Minibinder design against a Burkholderiales phospholipase/carboxylesterase/thioesterase domain protein

The target is a phospholipase/carboxylesterase/thioesterase domain-containing protein from Burkholderiales, or possibly one domain of it: MNKSYLQYSQADTGADPKTTVIWMHGLGDHGSSFVPLVREFDLTGCPPIRFIFPHAPERPITVNGGYPMRAWFDIYDGFDSTDMEDSEGVLESQKLITGLIEQEKKRGVTPDRILLAGFSQGCAMALYTGLCYPEKLAGIIGLSGYMPLIYSFPDDRNPVNQNTPIFLAHGTQDDVVPFSRGEDTMRLLRSLGYHVDWNAYHMPHTMSLPEVNDLSAWLRQLLG

The starting design is a minibinder of 64 residues: MKKFLEFDEDIAKKAIKILLEKFGDDDDISLILPLEAYKKNGKSYLKARLFYKNGDTKDYYAIE

Here is the predicted structure of the unmutated complex.
């Protein structure tokens, strides 16, 4: 019986990687966008890494008039509200991303060598999927996003990832996902005892070279 | 070893606003990453890398 799996782009930093980063893009984007970003990281001293950039399924998006976009979940009211979230979409995408984790396990990568990463809506998926995953991951990278489903997350989280390192970053001038949502996510996670490396940058809803450099250093310390 | 670049945050912030006005309606662009931002002889200089959804990049240079 055939199973439906996310398609993705990939970039390997060396031969036969046994360390994997699964990187989720934001609303309306594509995994291919981020393949060349790998060259901007300084990963000197890290073992070979496979970066996997899955393409979110196309789905109707309420704030886009119901027209399809590549998205992990629907956006009802914008990124500045916690009250109306597409929980069904989040849970569906969690299963798809978990399928990618299972594929890497079959390739011989242990879960403690797998990181989840994401930007914007992809950050939401990296945080929720990673902290609810039933095996210990190597780390979680959340950029310019937030924790979804905050009322159920404390019950949904898995203690096996309690000590999993977390890199969070956000632009102080972000007017798409307000900086306060990133701060609230950081505070929520720290209140639950997680080890959060929190990084704020003077930028809008984007990435920046100081952020890329700090993330590189974090990865070298974690994986080197 | 940390990369060392000339990078003035105020110049980069203003330049990103201009770049978003110039390229923000281009559905094919995913990310604009400023790589250099500085002031010299009263002029502001920017180098940015544009990341496209198809995986291409282009470098954009501006002087203001």
């Amino acid at each position: 019986m055939n199973k439906s799996y996310l398609q993705y782009s990939q970039a390997d930093t060396g031969a036969d990687p046994k360390t994997t980063v699964i990187w989720m893009h934001g609303l309306g984007d594509h995994g291919s966008s981020f393949v060349p970003l790998v060259r901007e990281f300084d990963l000197t001293g890290c073992p070979p890494i496979r970066f996997i950039f899955p393409h979110a399924p196309e789905r109707p998006i309420t704030v886009n008039g119901g027209y399809p976009m590549r998205a992990w979940f629907d956006i009802y009211d914008g990124f500045d509200s916690t009250d109306m979230e597409d929980s069904e979409g989040v849970l569906e995408s969690q299963k798809l991303i978990t399928g990618l984790i299972e594929q890497e396990k079959k390739r011989g990568v242990t879960p403690d060598r797998i990181l989840l990463a994401g930007f914007s809506q992809g950050c939401a998926m990296a945080l929720y999927t990673g902290l609810c995953y039933p095996e210990k991951l190597a780390g979680i990278i959340g950029l310019s996003g937030y924790m979804p489903l905050i009322y159920s997350f404390p019950d949904d989280r898995n203690p096996v990832n309690q000590n999993t390192p977390i890199f969070l970053a956000h632009g102080t001038q972000d007017d798409v996902v307000p900086f306060s949502r990133g701060e609230d996510t950081m505070r929520l996670l720290r209140s639950l005892g997680y080890h959060v490396d929190w990084n704020a940058y003077h930028m809008p809803h984007t990435m920046s070279l100081p952020e890329v450099n700090d993330l590189s250093a974090w990865l070298r310390q974690l994986l080197g | 070893m940390k990369k060392f670049l000339e990078f003035d945050e105020d110049i980069a912030k203003k330049a990103i606003k201009i770049l978003l006005e110039k390229f923000g309606d281009d559905d094919d662009i995913s990310l604009i990453l400023p790589l250099e931002a500085y002031k010299k002889n009263g002029k502001s200089y920017l180098k940015a890398r544009l990341f496209y959804k198809n995986g291409d990049t282009k470098d954009y240079y501006a002087i203001e």

The site combines a stretch of the target around Pro204 to Pro210, a neighbouring loop bearing Gln173, and a loop and helix running from Gly28 to Glu40. The binder's first strand lies along target Thr206, Met207 and Ser208, while its helix meets Gln173 and Pro204. Its second and third strands cover the target helix around Pro36. Every structure and binding outcome here is a computational prediction, and none has been measured in an experiment.

Trial 1 makes Ser30Tyr in the binder's first strand, where the serine hydrogen-bonds to target Asp29. Predicted binding is greatly reduced, and the starting design remains the running best. The variant cannot be placed reliably on the target, so there are no new contacts to read. A plausible cause is that the position has too little room for an aromatic ring.

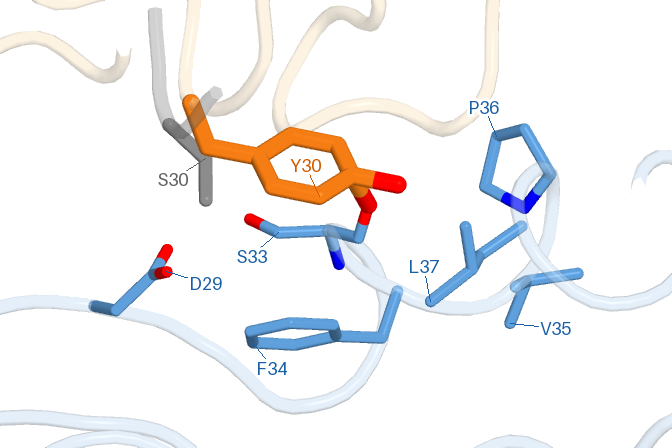
Ser30Tyr is shown near target Asp29, Ser33 and Phe34, with the old side chain gray, the new one orange and target residues blue. The close-ups each come from a single predicted structure, whose polar contacts are dashed; a bond that most other predictions lack is treated as absent in the text.

Trial 2 makes Arg49Gly in the second strand, replacing an arginine that forms a salt bridge with target Glu40. The variant comes out far behind in the prediction, with no dependable bound arrangement. Glycine removes the charge pair and also tends to destabilize strands, and either effect could contribute.

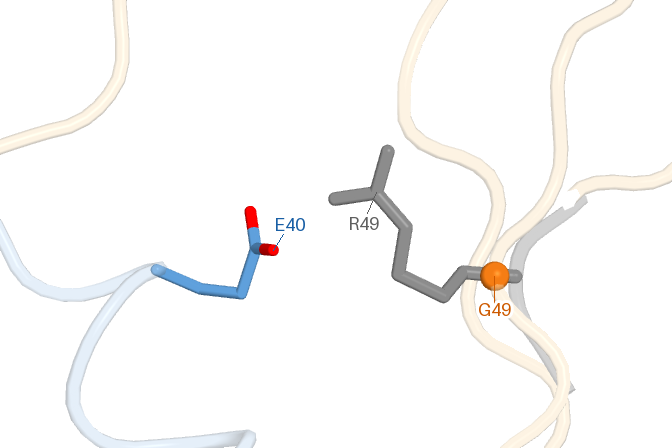
Arg49Gly is shown with target Glu40.

In trial 3, Asn54Gln lengthens a binder loop residue that only grazes target Ser32. Predicted binding is reduced. The glutamine makes the same marginal contact, so the interface offers no explanation for the loss.

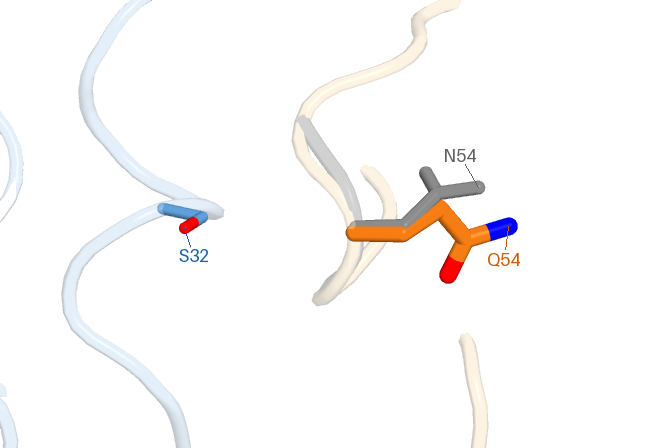
Asn54Gln is shown beside target Ser32.

Trial 4 makes Lys53Arg in the same loop, where the lysine donates a hydrogen bond to the backbone of target Gly28. This design falls behind in the prediction. Arginine keeps that bond and adds a salt bridge to target Asp29. The added pair may not repay the cost of fitting and desolvating a larger charged group, though the contacts do not show this.

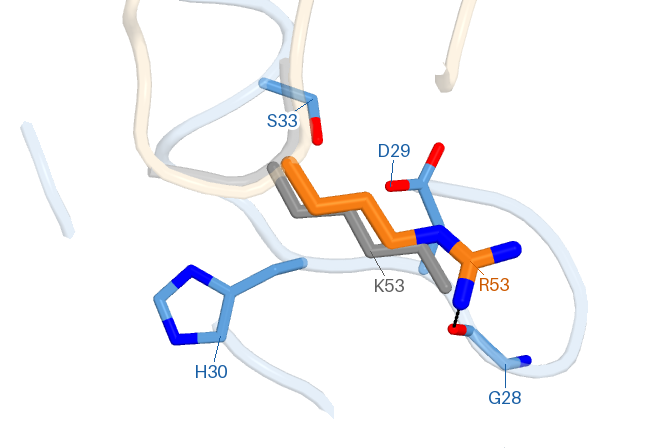
Lys53Arg is shown with target Gly28, Asp29, His30 and Ser33.

Trial 5 combines Phe7Val + Ser30Gln. Binder Phe7, in the loop before the helix, rests on target Pro210, and Ser30 bonds to target Asp29. Predicted binding is sharply reduced, and no trustworthy complex emerges. Crowding at position 30 would agree with trial 1, but the loss of the ring at position 7 could also be responsible.

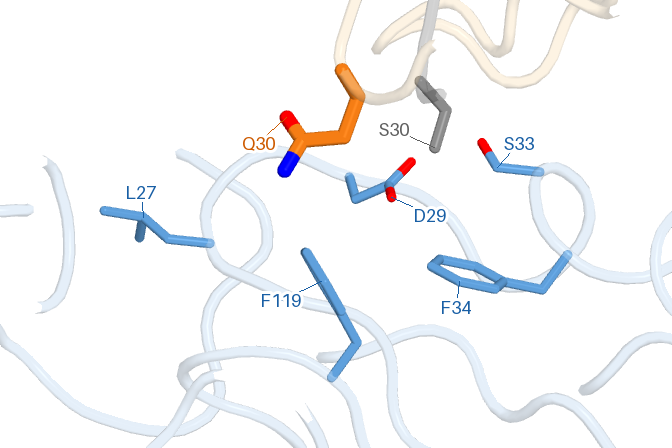
Ser30Gln is shown among target Leu27, Asp29, Ser33, Phe34 and Phe119.

Trial 6 makes Pro34Ile in the first strand, where proline only brushes target Met207 and Leu209. Predicted binding is improved, and the change enters the running best. Ile34 packs against target Pro204 and Ser208 and forms backbone-to-backbone hydrogen bonds with Met207 and Leu209. Proline has no amide hydrogen, so replacing it probably lets the strand pair more fully with the target. The binder also shifts: its Glu9 and Ala12 reach target His202 and its Ile16 reaches Gln173, while its Ile32 loses a backbone hydrogen bond to Thr206.

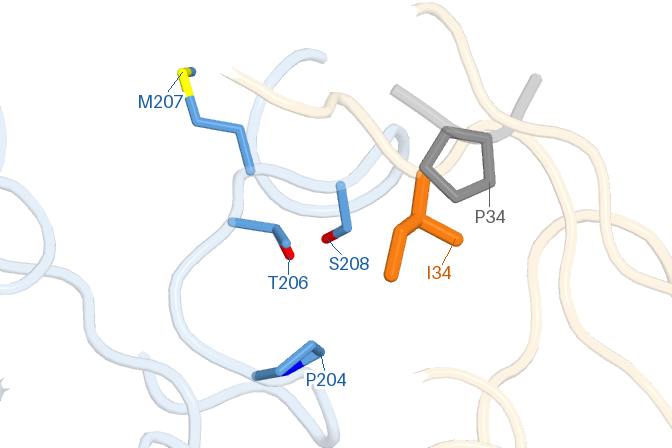
Pro34Ile is shown with target Pro204, Thr206, Met207 and Ser208.

Trial 7 makes Leu31Asn, at a first-strand leucine now lying against target Leu37, Phe119 and Met207. Predicted binding is essentially unchanged, and the leucine stays. Asparagine hydrogen-bonds to target Asp29 and Ser33 and contacts Phe34, while binder Leu35 picks up target Leu209. These gains seem to offset the lost hydrophobic packing.

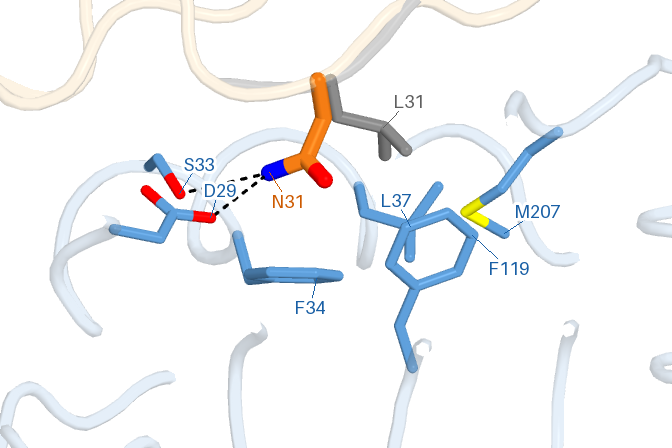
Leu31Asn is shown among target Asp29, Ser33, Phe34, Leu37, Phe119 and Met207.

In trial 8, Arg49Asn puts a short, neutral side chain in place of the salt-bridge partner of target Glu40. It comes out behind in the prediction. Asparagine scarcely reaches Glu40, and binder Leu31 loses target Leu37, although binder Leu35 gains Leu209. Together with the glycine result, this suggests that position 49 needs length and positive charge.

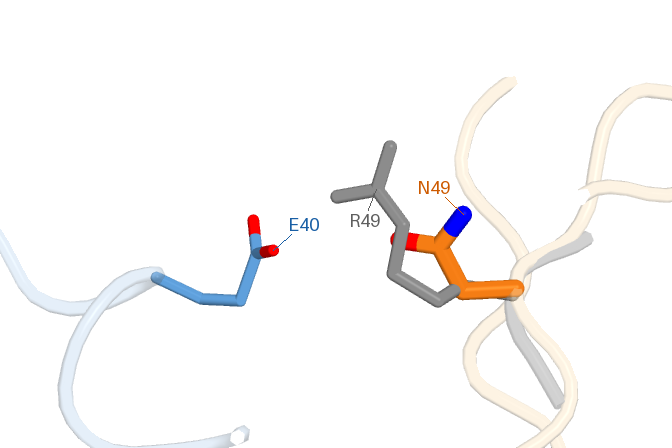
Arg49Asn is shown with target Glu40.

Trial 9 makes Leu33Met in the first strand, where leucine sits against target Glu40, Met207 and Ser208. Predicted binding is reduced. Methionine touches the same residues, but binder Leu31 loses target Leu37 and binder Ile34 loses Ser208. The branched leucine may seat the strand better than a longer, more flexible chain does.

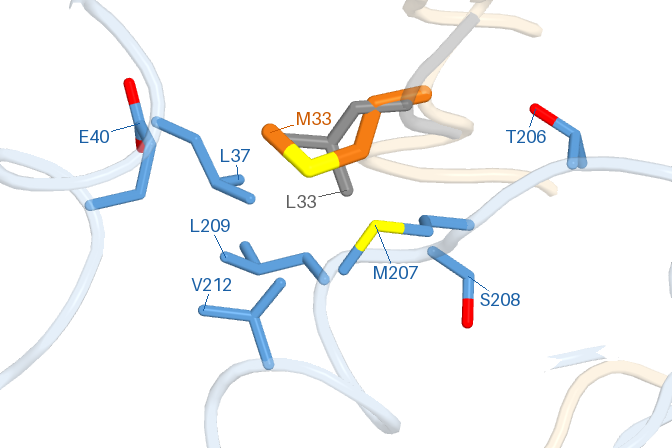
Leu33Met is shown with target residues including Glu40, Met207 and Ser208.

Trial 10 makes Ser30Gly, removing a hydroxyl that now bonds to target Asp29 and Ser33. The variant comes out ahead in the prediction and becomes the running best. Glycine has little contact with either residue, while binder Lys53 settles against target Asp29 and gives up a backbone hydrogen bond with Ser32. Given the tyrosine and glutamine variants, the likely lesson is that clearance matters more here than the serine's hydrogen bonds.

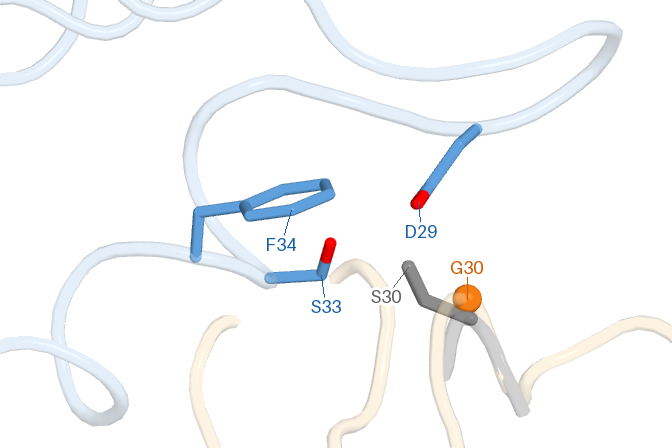
Ser30Gly is shown with target Asp29, Ser33 and Phe34.

Trial 11 pairs Phe7Thr + Leu33Ser. In the running best, Phe7 lies on target His202 and Met203, and Leu33 on target Glu40, Met207 and Ser208. Predicted binding is greatly reduced, and the binder's placement becomes uncertain. Both changes trade a large hydrophobic side chain for a small polar one, which probably strips away packing, but their shares of the loss cannot be separated.

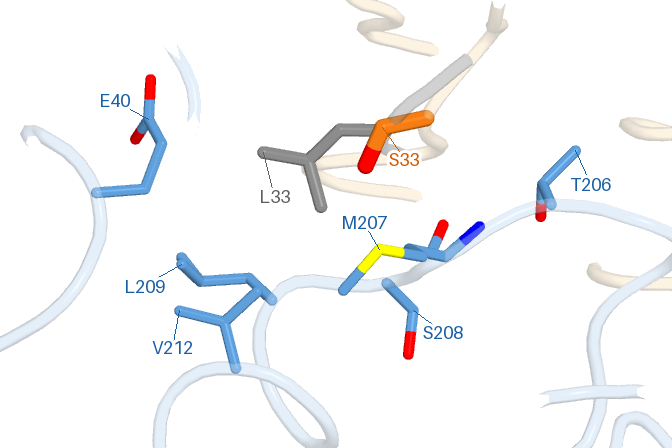
Leu33Ser, laid onto the earlier design's pose, is shown near target Glu40, Met207 and Ser208.

Trial 12 makes Ile34Phe + Gly55Arg. Ile34 contacts target Pro204, Thr206 and Ser208 alongside its backbone pairing, while Gly55, in the third strand, skims target Ser32 and Pro36. The pair lands far behind in the prediction. Phenylalanine retains the isoleucine's contacts, and arginine adds a hydrogen bond to target Ser9 and packing with Ser32 and Val35, so the contacts do not account for the result. Strain from the ring or from losing a glycine next to a turn is possible, but neither change is tested alone.

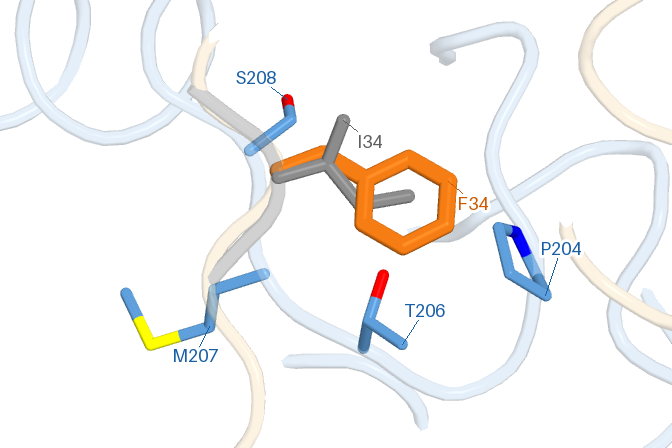
Ile34Phe is shown with target Pro204, Thr206, Met207 and Ser208.

Trial 13 makes Asp8Thr + Ile16Asn. Asp8, just before the binder's helix, grazes target His202, and Ile16, within the helix, leans on target Gln173 and Pro204. Predicted binding is improved, and both changes join the running best. Thr8 remains peripheral, whereas Asn16 keeps the Pro204 contact and hydrogen-bonds to target Asp175. Binder Ala12 also gains target Met203. An amide plausibly suits this polar, acidic loop better than a hydrocarbon, although the gain can be assigned only to the pair.

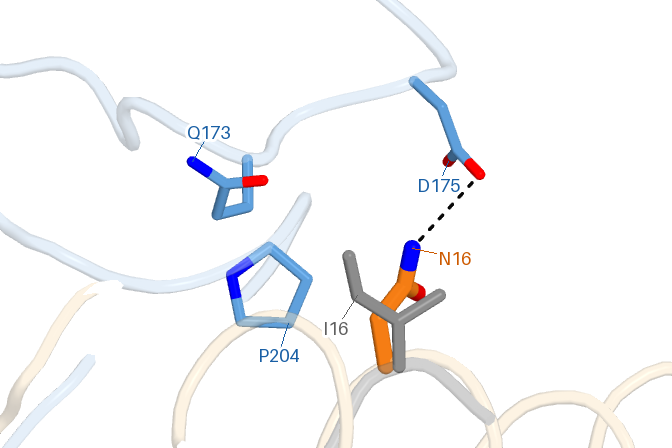
Ile16Asn is shown with target Gln173, Asp175 and Pro204.

In trial 14, Glu9Asp shortens a helix residue that hydrogen-bonds to target Gln173 and rests against His202. Predicted binding stays about level, and the change is not kept. Aspartate bonds to target Thr172, Gln173 and His202. The richer network brings no clear benefit, perhaps because polar bonds near the surface largely replace bonds to water.

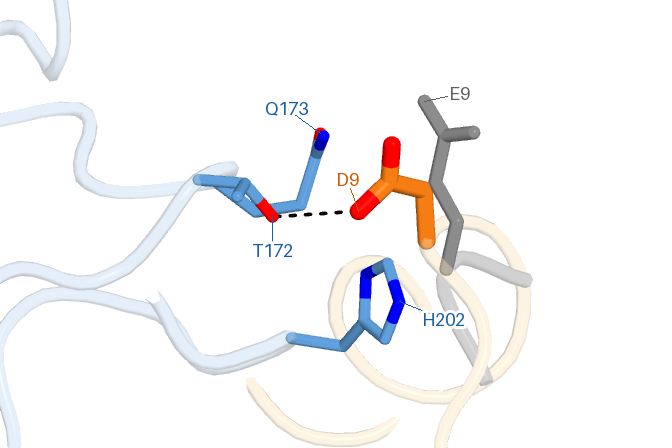
Glu9Asp is shown with target Thr172, Gln173 and His202.

Trial 15 combines Glu9Asp + Phe51Leu. Glu9 meets target Gln173 and His202 as before, and Phe51, in the second strand, covers target Pro36, Leu37 and Glu40. Predicted binding is strongly reduced. Asp9 now bonds only to His202, and Leu51 misses Leu37. Binder Lys53 loses its packing with target Asp29, while binder Leu35 gains Leu209. Since Glu9Asp alone is neutral, suspicion falls on the lost ring.

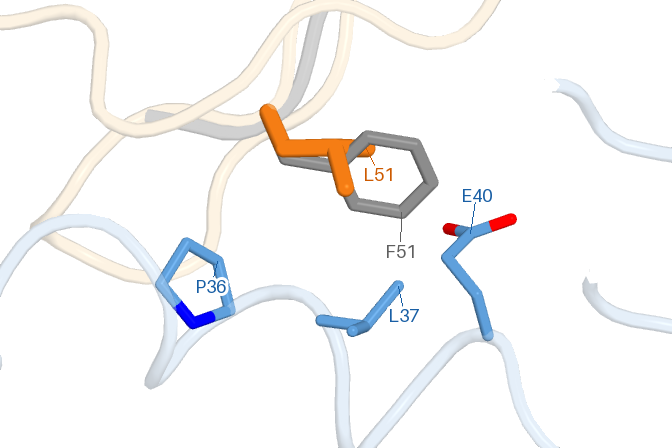
Phe51Leu is shown with target Pro36, Leu37 and Glu40, with the old binder laid onto the new pose.

Trial 16 makes Phe51Leu alone, replacing the ring over target Pro36, Leu37 and Glu40. It too comes out far behind in the prediction, so this change is sufficient for a large loss. Leucine again fails to reach Leu37. Across the interface, binder Glu9 and Asn16 lose their hydrogen bonds to target Gln173 and Asp175, and binder Lys13 leaves Gln173. New first-strand contacts with target Thr206, Leu209 and Val212 do not compensate. The ring probably both fills the local surface and helps orient the whole binder.

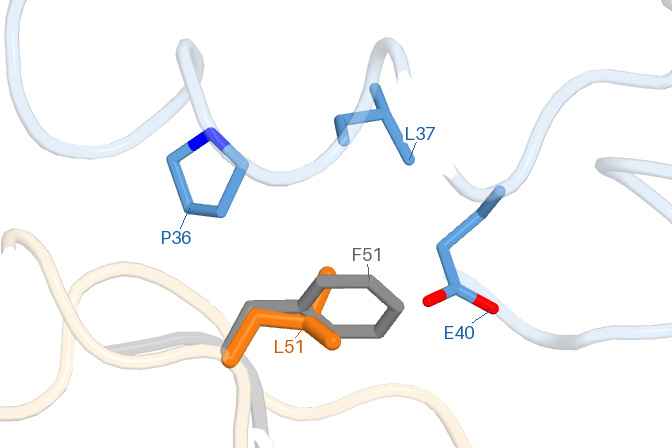
Phe51Leu alone is shown against target Pro36, Leu37 and Glu40, with the old binder laid onto the new pose.

Trial 17 makes Phe7Met, at a loop residue that lies on target Pro210 in the running best. Predicted binding is about the same, and phenylalanine is retained. Methionine settles on target His202 and Met203 instead, suggesting that another sizeable hydrophobic side chain can serve here. The smaller valine and threonine appear only alongside other changes, so a size requirement remains unproven.

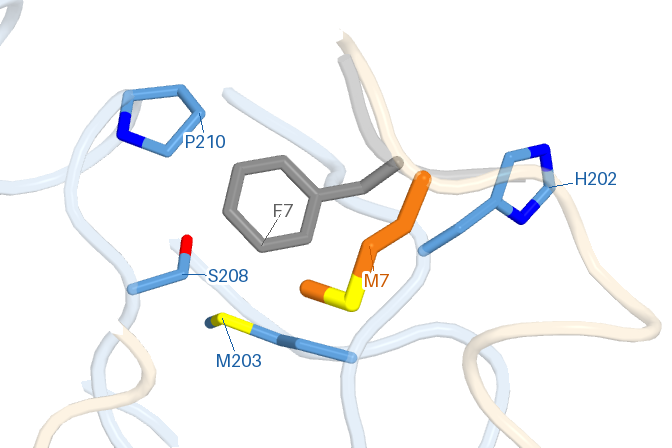
Phe7Met is shown with target His202, Met203, Ser208 and Pro210.

Trial 18 makes Lys3Arg near the binder's amino terminus, where lysine has no persistent contact with the target. Predicted binding is effectively unchanged, and the running best stands. Arginine finds no lasting partner either, as is reasonable for a swap that preserves charge away from the interface.

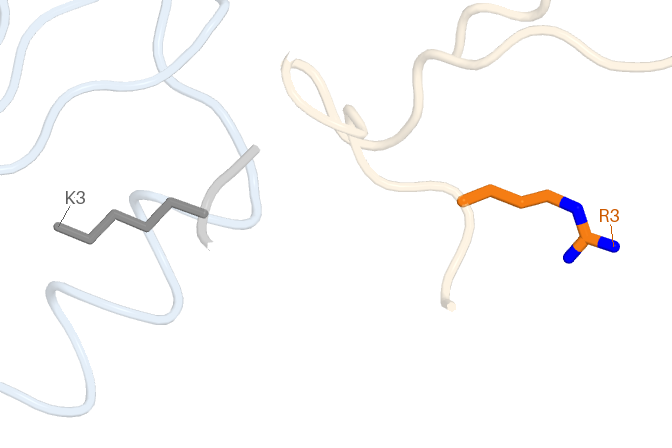
Lys3Arg is shown with the old binder laid onto the new pose and no target residue near enough to draw.

The best design overall, from trial 13, carries Asp8Thr + Ile16Asn + Ser30Gly + Pro34Ile. It comes out far ahead of the start in the prediction, and its interface is modelled with confidence.

Its sequence is: MKKFLEFTEDIAKKANKILLEKFGDDDDIGLILILEAYKKNGKSYLKARLFYKNGDTKDYYAIE

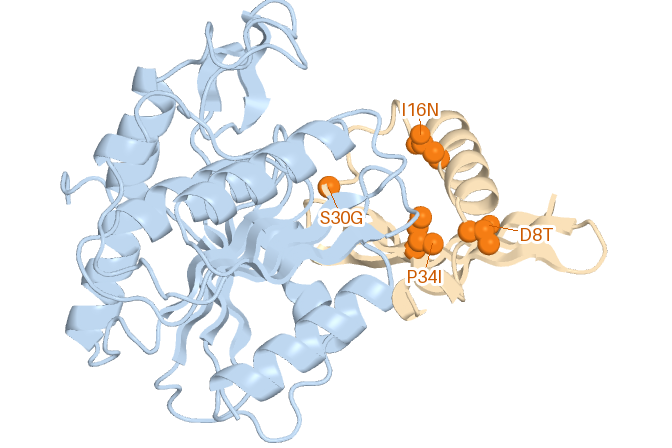
The whole final complex is shown with the target pale blue, the binder pale orange and the side chains that differ from the start as orange spheres.

The predictions favor a binder whose first strand pairs with the backbone of target Met207 and Leu209. At binder position 34 they prefer isoleucine to proline, probably for its free backbone amide and its packing near target Pro204. Binder Ile32 shares in the pairing, and leucine is preferred to methionine at position 33. Position 30 does best as glycine, and both designs with a larger residue than serine there fare badly. Position 31 accepts either leucine or asparagine.

Over the target helix, the predictions favor an aromatic ring at binder position 51 that reaches target Leu37, and arginine at 49 to pair with target Glu40. In the adjoining binder loop, Lys53 and Asn54 do better than their close relatives arginine and glutamine. On the other flank, the favored design presents Asn16 to target Asp175, with Thr8 introduced alongside it. Either acid serves at position 9, near target Gln173 and His202, and either phenylalanine or methionine at position 7.

For predicted binding, the things to avoid are proline in the pairing strand, bulk at position 30, and smaller residues at 49 or 51. The paired changes to small polar residues at 7 and 33, and to larger ones at 34 and 55, are also strongly disfavored. Extra side-chain hydrogen bonds or salt bridges are no assurance of a predicted gain on this surface, where backbone pairing and close fit appear to be the better guides.